# Side chains at a minibinder interface

The target was the phosphatase-like domain-containing beta-lactamase hydrolase-like protein of Nitrosomonas, or possibly one domain of it.

Target sequence: MFFARTIITLLVLSSTSLVFAKDQVPYATQVNDLMRYYRVTPQIATSGALTHDSIQELVKHSFNTVIDLRIESEGTPNERKAVEAAGMTYINIPVTNDGVNESQLIAFKRVLEQASPPFLVHCATGNRAGAMWTAYRLKEGISPEIAFKEGRAAGMSVGMEEKIKKYWCAKIEGGC

Starting binder sequence: MSEENKIKVKFSEEDIKYYRDVTQLVKLYPESEEEEKLYKEMAEDLKLIEKGELELKSEKEAEEIREELREISDKYDEKY

Here is the predicted structure of the unmutated complex.
């Protein structure tokens, strides 16, 4: 009877190891062909523009959902086709360099809740991806110091940071 | 000869990745013949940088390259 518990314990340890290894996005040192790649959480990474080789790198690292923040003139129809052909989900939330508005943030939050992780969130330069991440973190109640630090690390420019502060700091409890 | 008083400047892995990323932006978003020419020049220099074979007159020239990369990157950030 007591030896049967030892066998069950060994099986649980094996299962636990497989689950943890399976579910995380890579660190920047573990990827190639992903422009301005940054790991914002174990389940979410950001980058600049994707290429054919970038899409293969995402598949290699078991990404499930690509959130493209570019506008249509930047090549979104061709990317949708390529991402879906690779077996991933493609969602487009168009964002310009004017900043992130409330409807875009609502759409972003909905995708994170309803689509399958891991997520890659990208634009051309990483600027809009960092901006979206910052707005999301502010709205989730993360301190402005941390939210903006994360956004800058993801590629948000100084000019974009000013736009995010102007719009979003007035809309969160406590301000910035 | 004065042209042969060059040093091989080694860029950090972080600098090389930054150079590679900016070069790819220029490749993917060319808006003029000047930017297409700029891409070709950057791509050739990047090959040398990745091999540790880029020869410059000084570390000051390496810093000028870093500044030029920042200016190019900022231009794309203003638009995209």

All structures and binding outcomes described here were predicted by computation, and none was measured in an experiment.

## The binder's C-terminus and helix 3

The first step, Y80→N, replaced the binder's terminal tyrosine, which rested against target E74 and A124 and hydrogen-bonded through its backbone to target R128. The replacement was predicted to destabilize the complex severely, so the starting design remained the parent sequence, the best so far and the basis for the next step. The variant had no reliable pose, perhaps because asparagine is too small and polar to cover this patch.

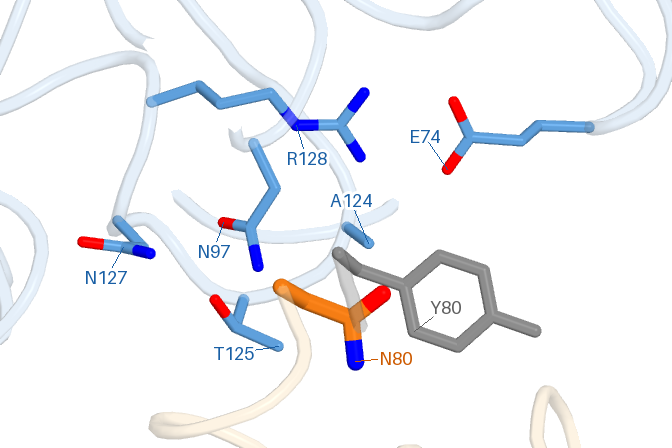
Y80→N, with the old side chain gray, the new one orange, and target E74, N97, A124, T125, N127 and R128 blue. These views use one predicted model apiece and draw its polar contacts as dashes; the discussion ignores those that don't recur across predictions.

In helix 3, S73→D exchanged a serine that hydrogen-bonded to target R36. Predicted affinity decreased, and serine stayed. Aspartate can pair with arginine, yet this binder could not be placed with confidence, suggesting that the site suited a small, neutral hydroxyl better.

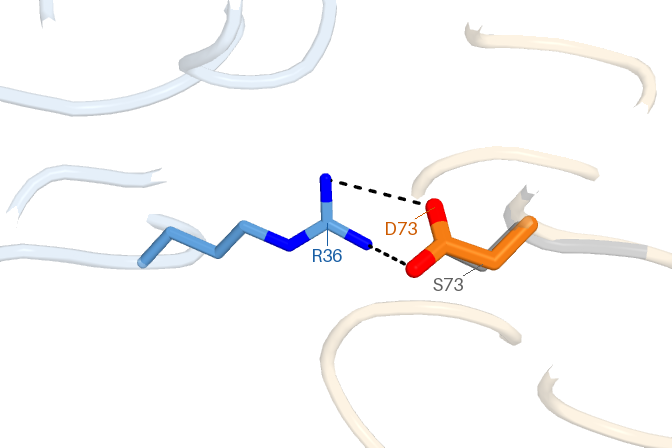
S73→D beside target R36.

D74→E + Y80→F lengthened a helix 3 side chain with no steady target contact and removed the hydroxyl from the ring lying against target E74 and A124. The pair was predicted to be neutral and was not adopted. Binder F80 kept the tyrosine's contacts and added target T125, while the new glutamate found no lasting partner. Binder Y29 traded target R70 and E74 for A49, and binder K17 lost its bond to target L34. The terminal hydroxyl seemed dispensable.

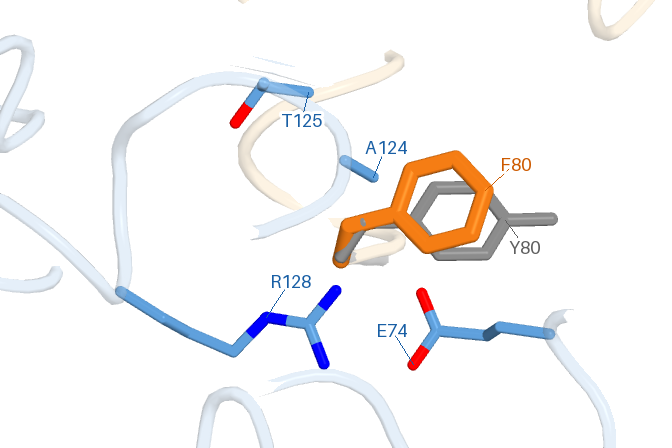
Y80→F among target E74, A124, T125 and R128.

## Helices 1 and 3 across the target's loops

K17→D + Y76→S altered a helix 1 lysine that hydrogen-bonded to the backbone of target L34 and a helix 3 tyrosine that only grazed target T125. A large predicted loss ruled the pair out, and no dependable pose emerged. Aspartate cannot donate lysine's hydrogen bond, but removing the tyrosine may have mattered as much.

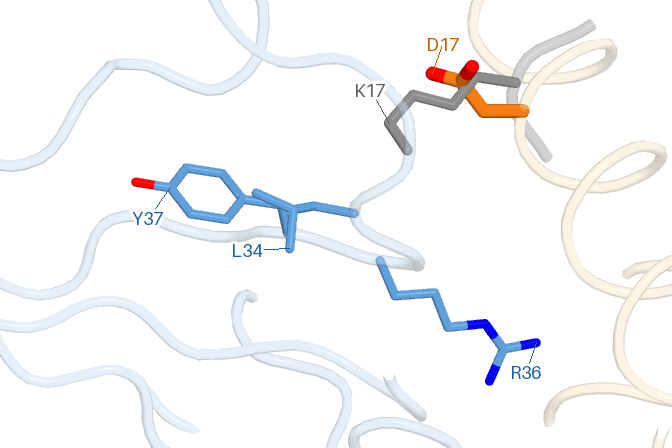
K17→D, overlaid on the parent's pose, with target L34, R36 and Y37.

Next came Y29→Q + D77→H. In helix 1, Y29 hydrogen-bonded to target R70 and lay against target E74 and A124. In helix 3, D77 formed a salt bridge with target R36, hydrogen-bonded to target T125 and N127, and touched target S157. The step was predicted to weaken binding and was dropped.

The binder shifted, leaving Q29 scarcely in contact and separating its D21 and S73 from target R36. H77 leaned on target R36 and S157, kept the backbone bond to target N127 and bonded to the backbone of target G155. The missing ring at 29 or the extra bulk at 77 could have caused the shift.

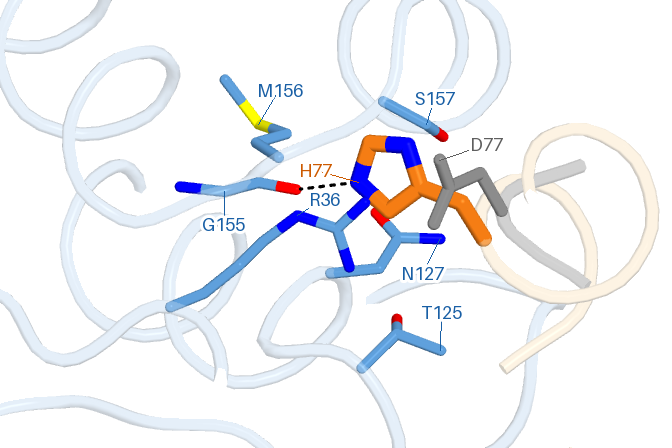
D77→H, with the old binder overlaid on the new pose, near target R36, T125, N127, G155, M156 and S157.

## Helix 1 beside target M35

L25→Q + K79→Y replaced a helix 1 leucine nestled against target M35 and T125, along with a helix 3 lysine that brushed target N97. The combination was predicted to be strongly deleterious and was discarded. With no convincing pose to inspect, a polar amide in place of nonpolar packing was a plausible but unisolated cause.

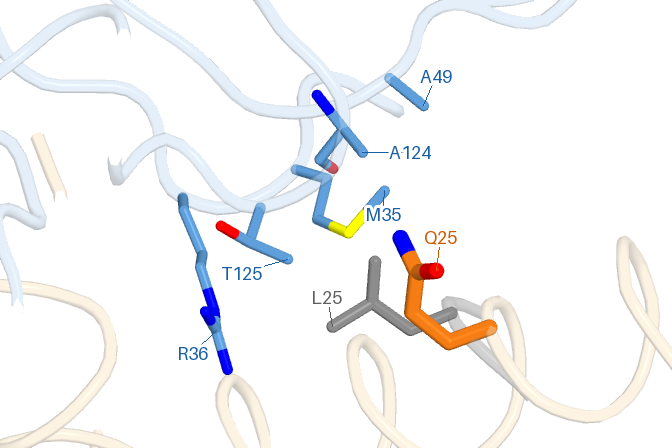
L25→Q, overlaid on the parent's pose, with target M35, R36, A49, A124 and T125.

L25→K + K79→E put a positive charge at the same contact with target M35 and T125 and reversed the charge near target N97. Predicted affinity decreased sharply, and the parent sequence stood. The binder's placement again became uncertain, possibly reflecting the cost of stripping water from lysine, though E79 could have contributed.

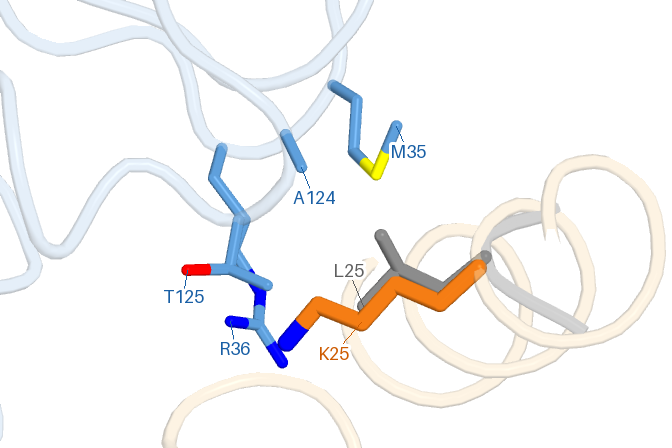
L25→K, overlaid on the parent's pose, with target M35, R36, A124 and T125.

L25→R changed only the leucine against target M35 and T125. It was predicted to weaken binding greatly and was rejected, with no trustworthy pose. A replacement at 25 was thus sufficient for a large predicted loss, and glutamine, lysine and arginine together pointed to a need for a nonpolar side chain.

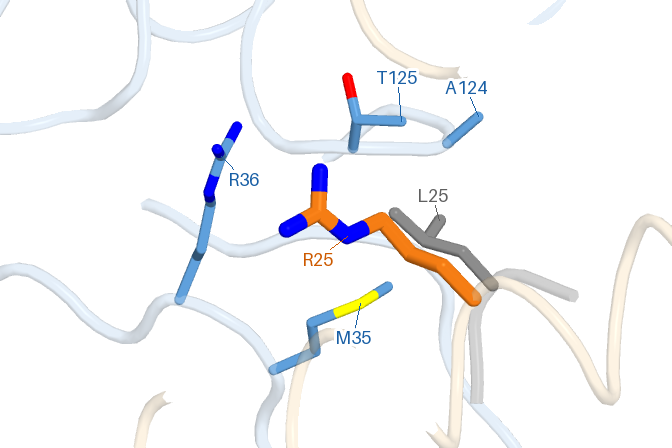
L25→R among target M35, R36, A124 and T125.

D21→R + K79→N changed the lysine near target N97 and a helix 1 aspartate that touched target M35 and R36 and hydrogen-bonded to the latter's backbone. The pair was predicted to destabilize the complex markedly and was set aside. No clear binding arrangement remained. Arginine cannot accept a backbone hydrogen bond with its side chain and may have repelled target R36, although its effect was not separated from that of N79.

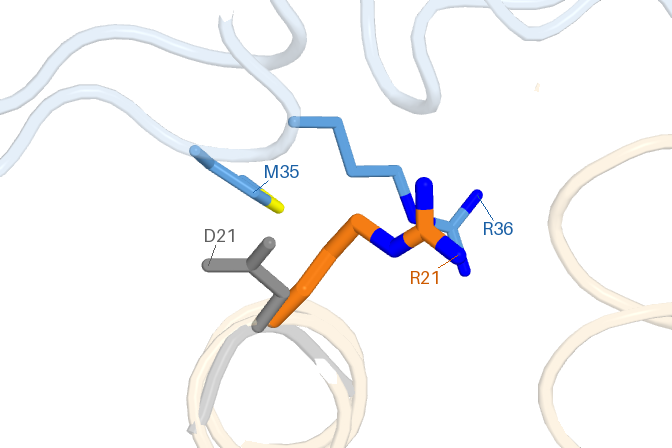
D21→R, overlaid on the parent's pose, with target M35 and R36.

## Around target A124 and T125

Y29→H put a smaller ring in place of the tyrosine contacting target R70, E74 and A124. The predicted loss was large, so tyrosine was retained. The variant lacked a reliable pose, and histidine was probably too short or too polar to fill the same space.

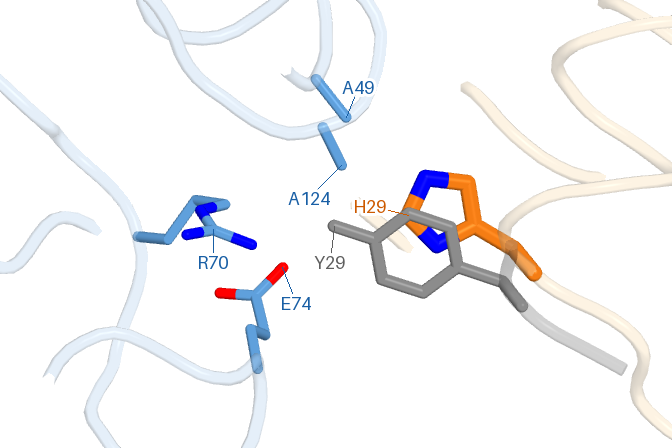
Y29→H among target A49, R70, E74 and A124.

Y76→E replaced the helix 3 tyrosine that made only glancing contact with target T125. It was predicted to be highly deleterious and was not kept. The binder could no longer be placed reliably, which so faint a contact did not explain. The ring may have supported the binder's own fold.

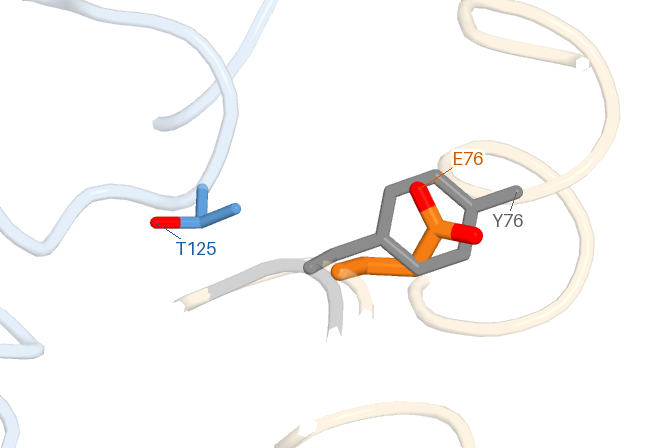
Y76→E, overlaid on the parent's pose, with target T125.

Y18→F + D77→S removed the hydroxyl from a helix 1 ring that skimmed target R36 and shortened the aspartate contacting target R36, T125, N127 and S157. The step was predicted to strengthen binding, and both replacements entered the parent sequence.

S77 hydrogen-bonded to target R36 and kept its backbone bond to target N127, while F18 remained at the edge of contact. Binder Y29 moved its hydrogen bond from target R70 to target E74. The salt bridge was apparently unnecessary, and a small polar residue may have fitted well at 77, but neither replacement could be credited alone.

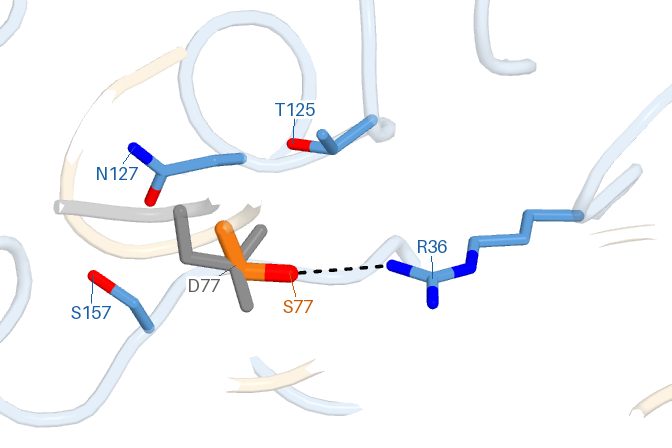
D77→S among target R36, T125, N127 and S157.

Y29→D + K79→V replaced the tyrosine against target E74 and A124 and a lysine whose backbone now bonded to target N97. Predicted affinity decreased steeply, and neither replacement was carried forward. No credible pose was found. Aspartate may have repelled target E74 while giving up the ring's packing, and valine is poorly suited to helices.

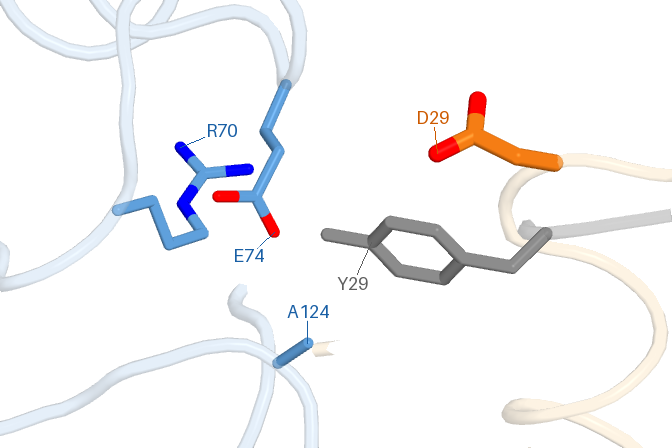
Y29→D, overlaid on the parent's pose, with target R70, E74 and A124.

L25→I + P30→K swapped the leucine against target M35 and T125 for its isomer and replaced a loop proline that had no consistent target contact. The result was a predicted gain, and this variant became the parent sequence.

I25 kept both partners and also reached target R36, while K30 made no steady contact. Binder D74 now touched target S157 and hydrogen-bonded to the backbone of target V158, and binder K17 switched its bond from the backbone of target L34 to that of Y37. Binder D21 lost its packing with target M35, and binder Y29 its bond to target E74. A reshaped nonpolar contact, a freer loop or both may have adjusted how the helices sat.

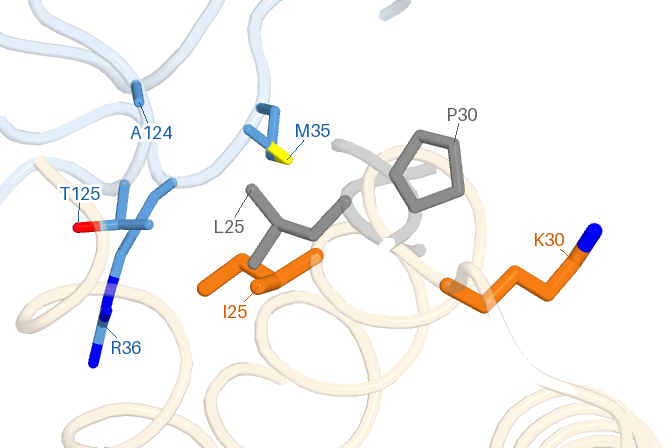
L25→I + P30→K with target M35, R36, A124 and T125.

I25→L + S77→G restored leucine where isoleucine met target M35, R36 and T125, and removed a serine that by now hydrogen-bonded to target T125 and touched target N127. The pair was predicted to weaken binding severely and was abandoned, its pose unresolved. Since leucine had been tolerated earlier, glycine was the likelier cause, as it lacks the hydroxyl and tends to loosen helices.

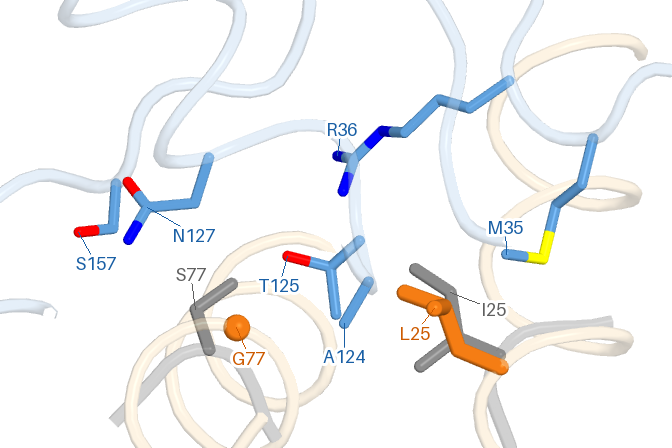
I25→L + S77→G, overlaid on the parent's pose, with target M35, R36, A124, T125, N127 and S157.

Y80→M replaced the terminal ring, which at this point lay against target E74, A124 and R128 while its backbone bonded to that of target N97. Methionine was predicted to stabilize the complex and joined the parent sequence.

M80 settled against target A124 and T125 and kept a backbone bond to target N97. Binder Y29 gained contact with target T125 and a hydrogen bond to the backbone of target A124, while binder K17 exchanged its bond to target Y37 for packing against target A28. A flexible nonpolar chain may have covered the patch while leaving Y29 more room.

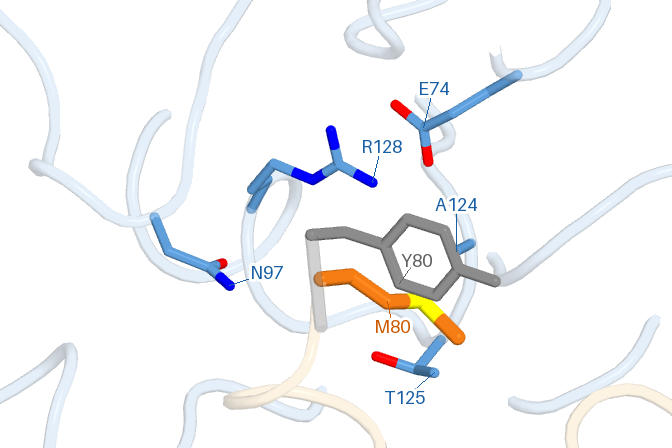
Y80→M among target E74, N97, A124, T125 and R128.

## Helix 3 beside target S157 and V158

D74→P replaced the binder aspartate that touched target S157 and bonded to the backbone of target V158. A large predicted loss left the parent sequence unchanged. The variant had no dependable pose, plausibly because proline both removed the hydrogen-bonding carboxylate and distorted helix 3.

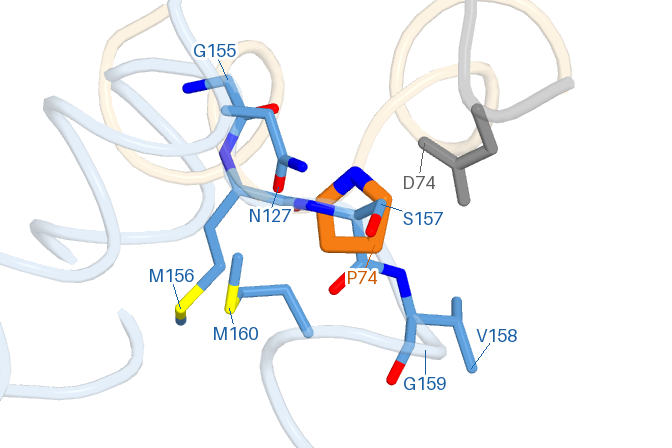
D74→P, overlaid on the parent's pose, with target N127, G155, M156, S157, V158, G159 and M160.

F18→L + D74→R changed the ring now resting on target R36 and the same aspartate beside target S157 and V158. The pair was predicted to be strongly deleterious and was rejected. Its placement was uncertain. Arginine probably could not reproduce aspartate's bond to the target backbone, though the loss of the ring may also have counted.

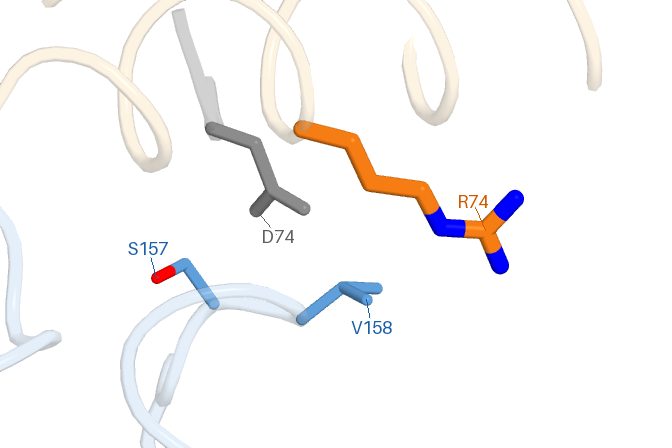
D74→R beside target S157 and V158.

## The interface as a whole

The best design carried Y18→F + L25→I + P30→K + D77→S + Y80→M. Its predicted binding was far stronger than that of the starting design, and its interface was modelled with confidence.

Final binder sequence: MSEENKIKVKFSEEDIKFYRDVTQIVKLYKESEEEEKLYKEMAEDLKLIEKGELELKSEKEAEEIREELREISDKYSEKM

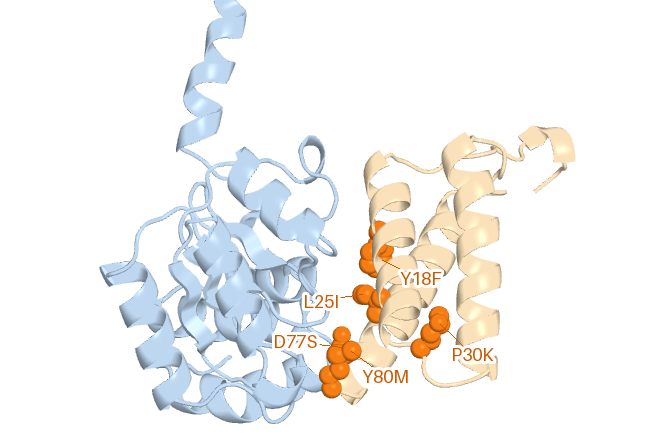
The final complex, with the target pale blue, the binder pale orange and side chains that differ from the start as orange spheres.

On binder helix 1, the predictions favored a branched nonpolar residue at 25 against target M35 and T125, tyrosine at 29 against target A124 and T125, and aspartate at 21 bonded to the backbone of target R36. Binder F18 lay on target R36, and binder Q24 and L28 added packing around target M35.

On helix 3, they favored small polar side chains: serine at 73 for target R36, aspartate at 74 for the backbone of target V158, and serine at 77 for target T125. Binder E78 bonded to target S157 and G159, and the backbone of binder residues 77, 78 and 80 engaged target N97. Position 80 suited a sizeable hydrophobic residue, with methionine the best of those tried. F18 with S77, and I25 with K30, were supported only as pairs.

The predictions disfavored polar or charged residues at binder position 25, aspartate at 73, asparagine at 80, and giving up the tyrosine at 29 or 76, however slight the latter's contact. They also argued against proline at 74 and, less directly, glycine at 77 and arginine at 21 or 74.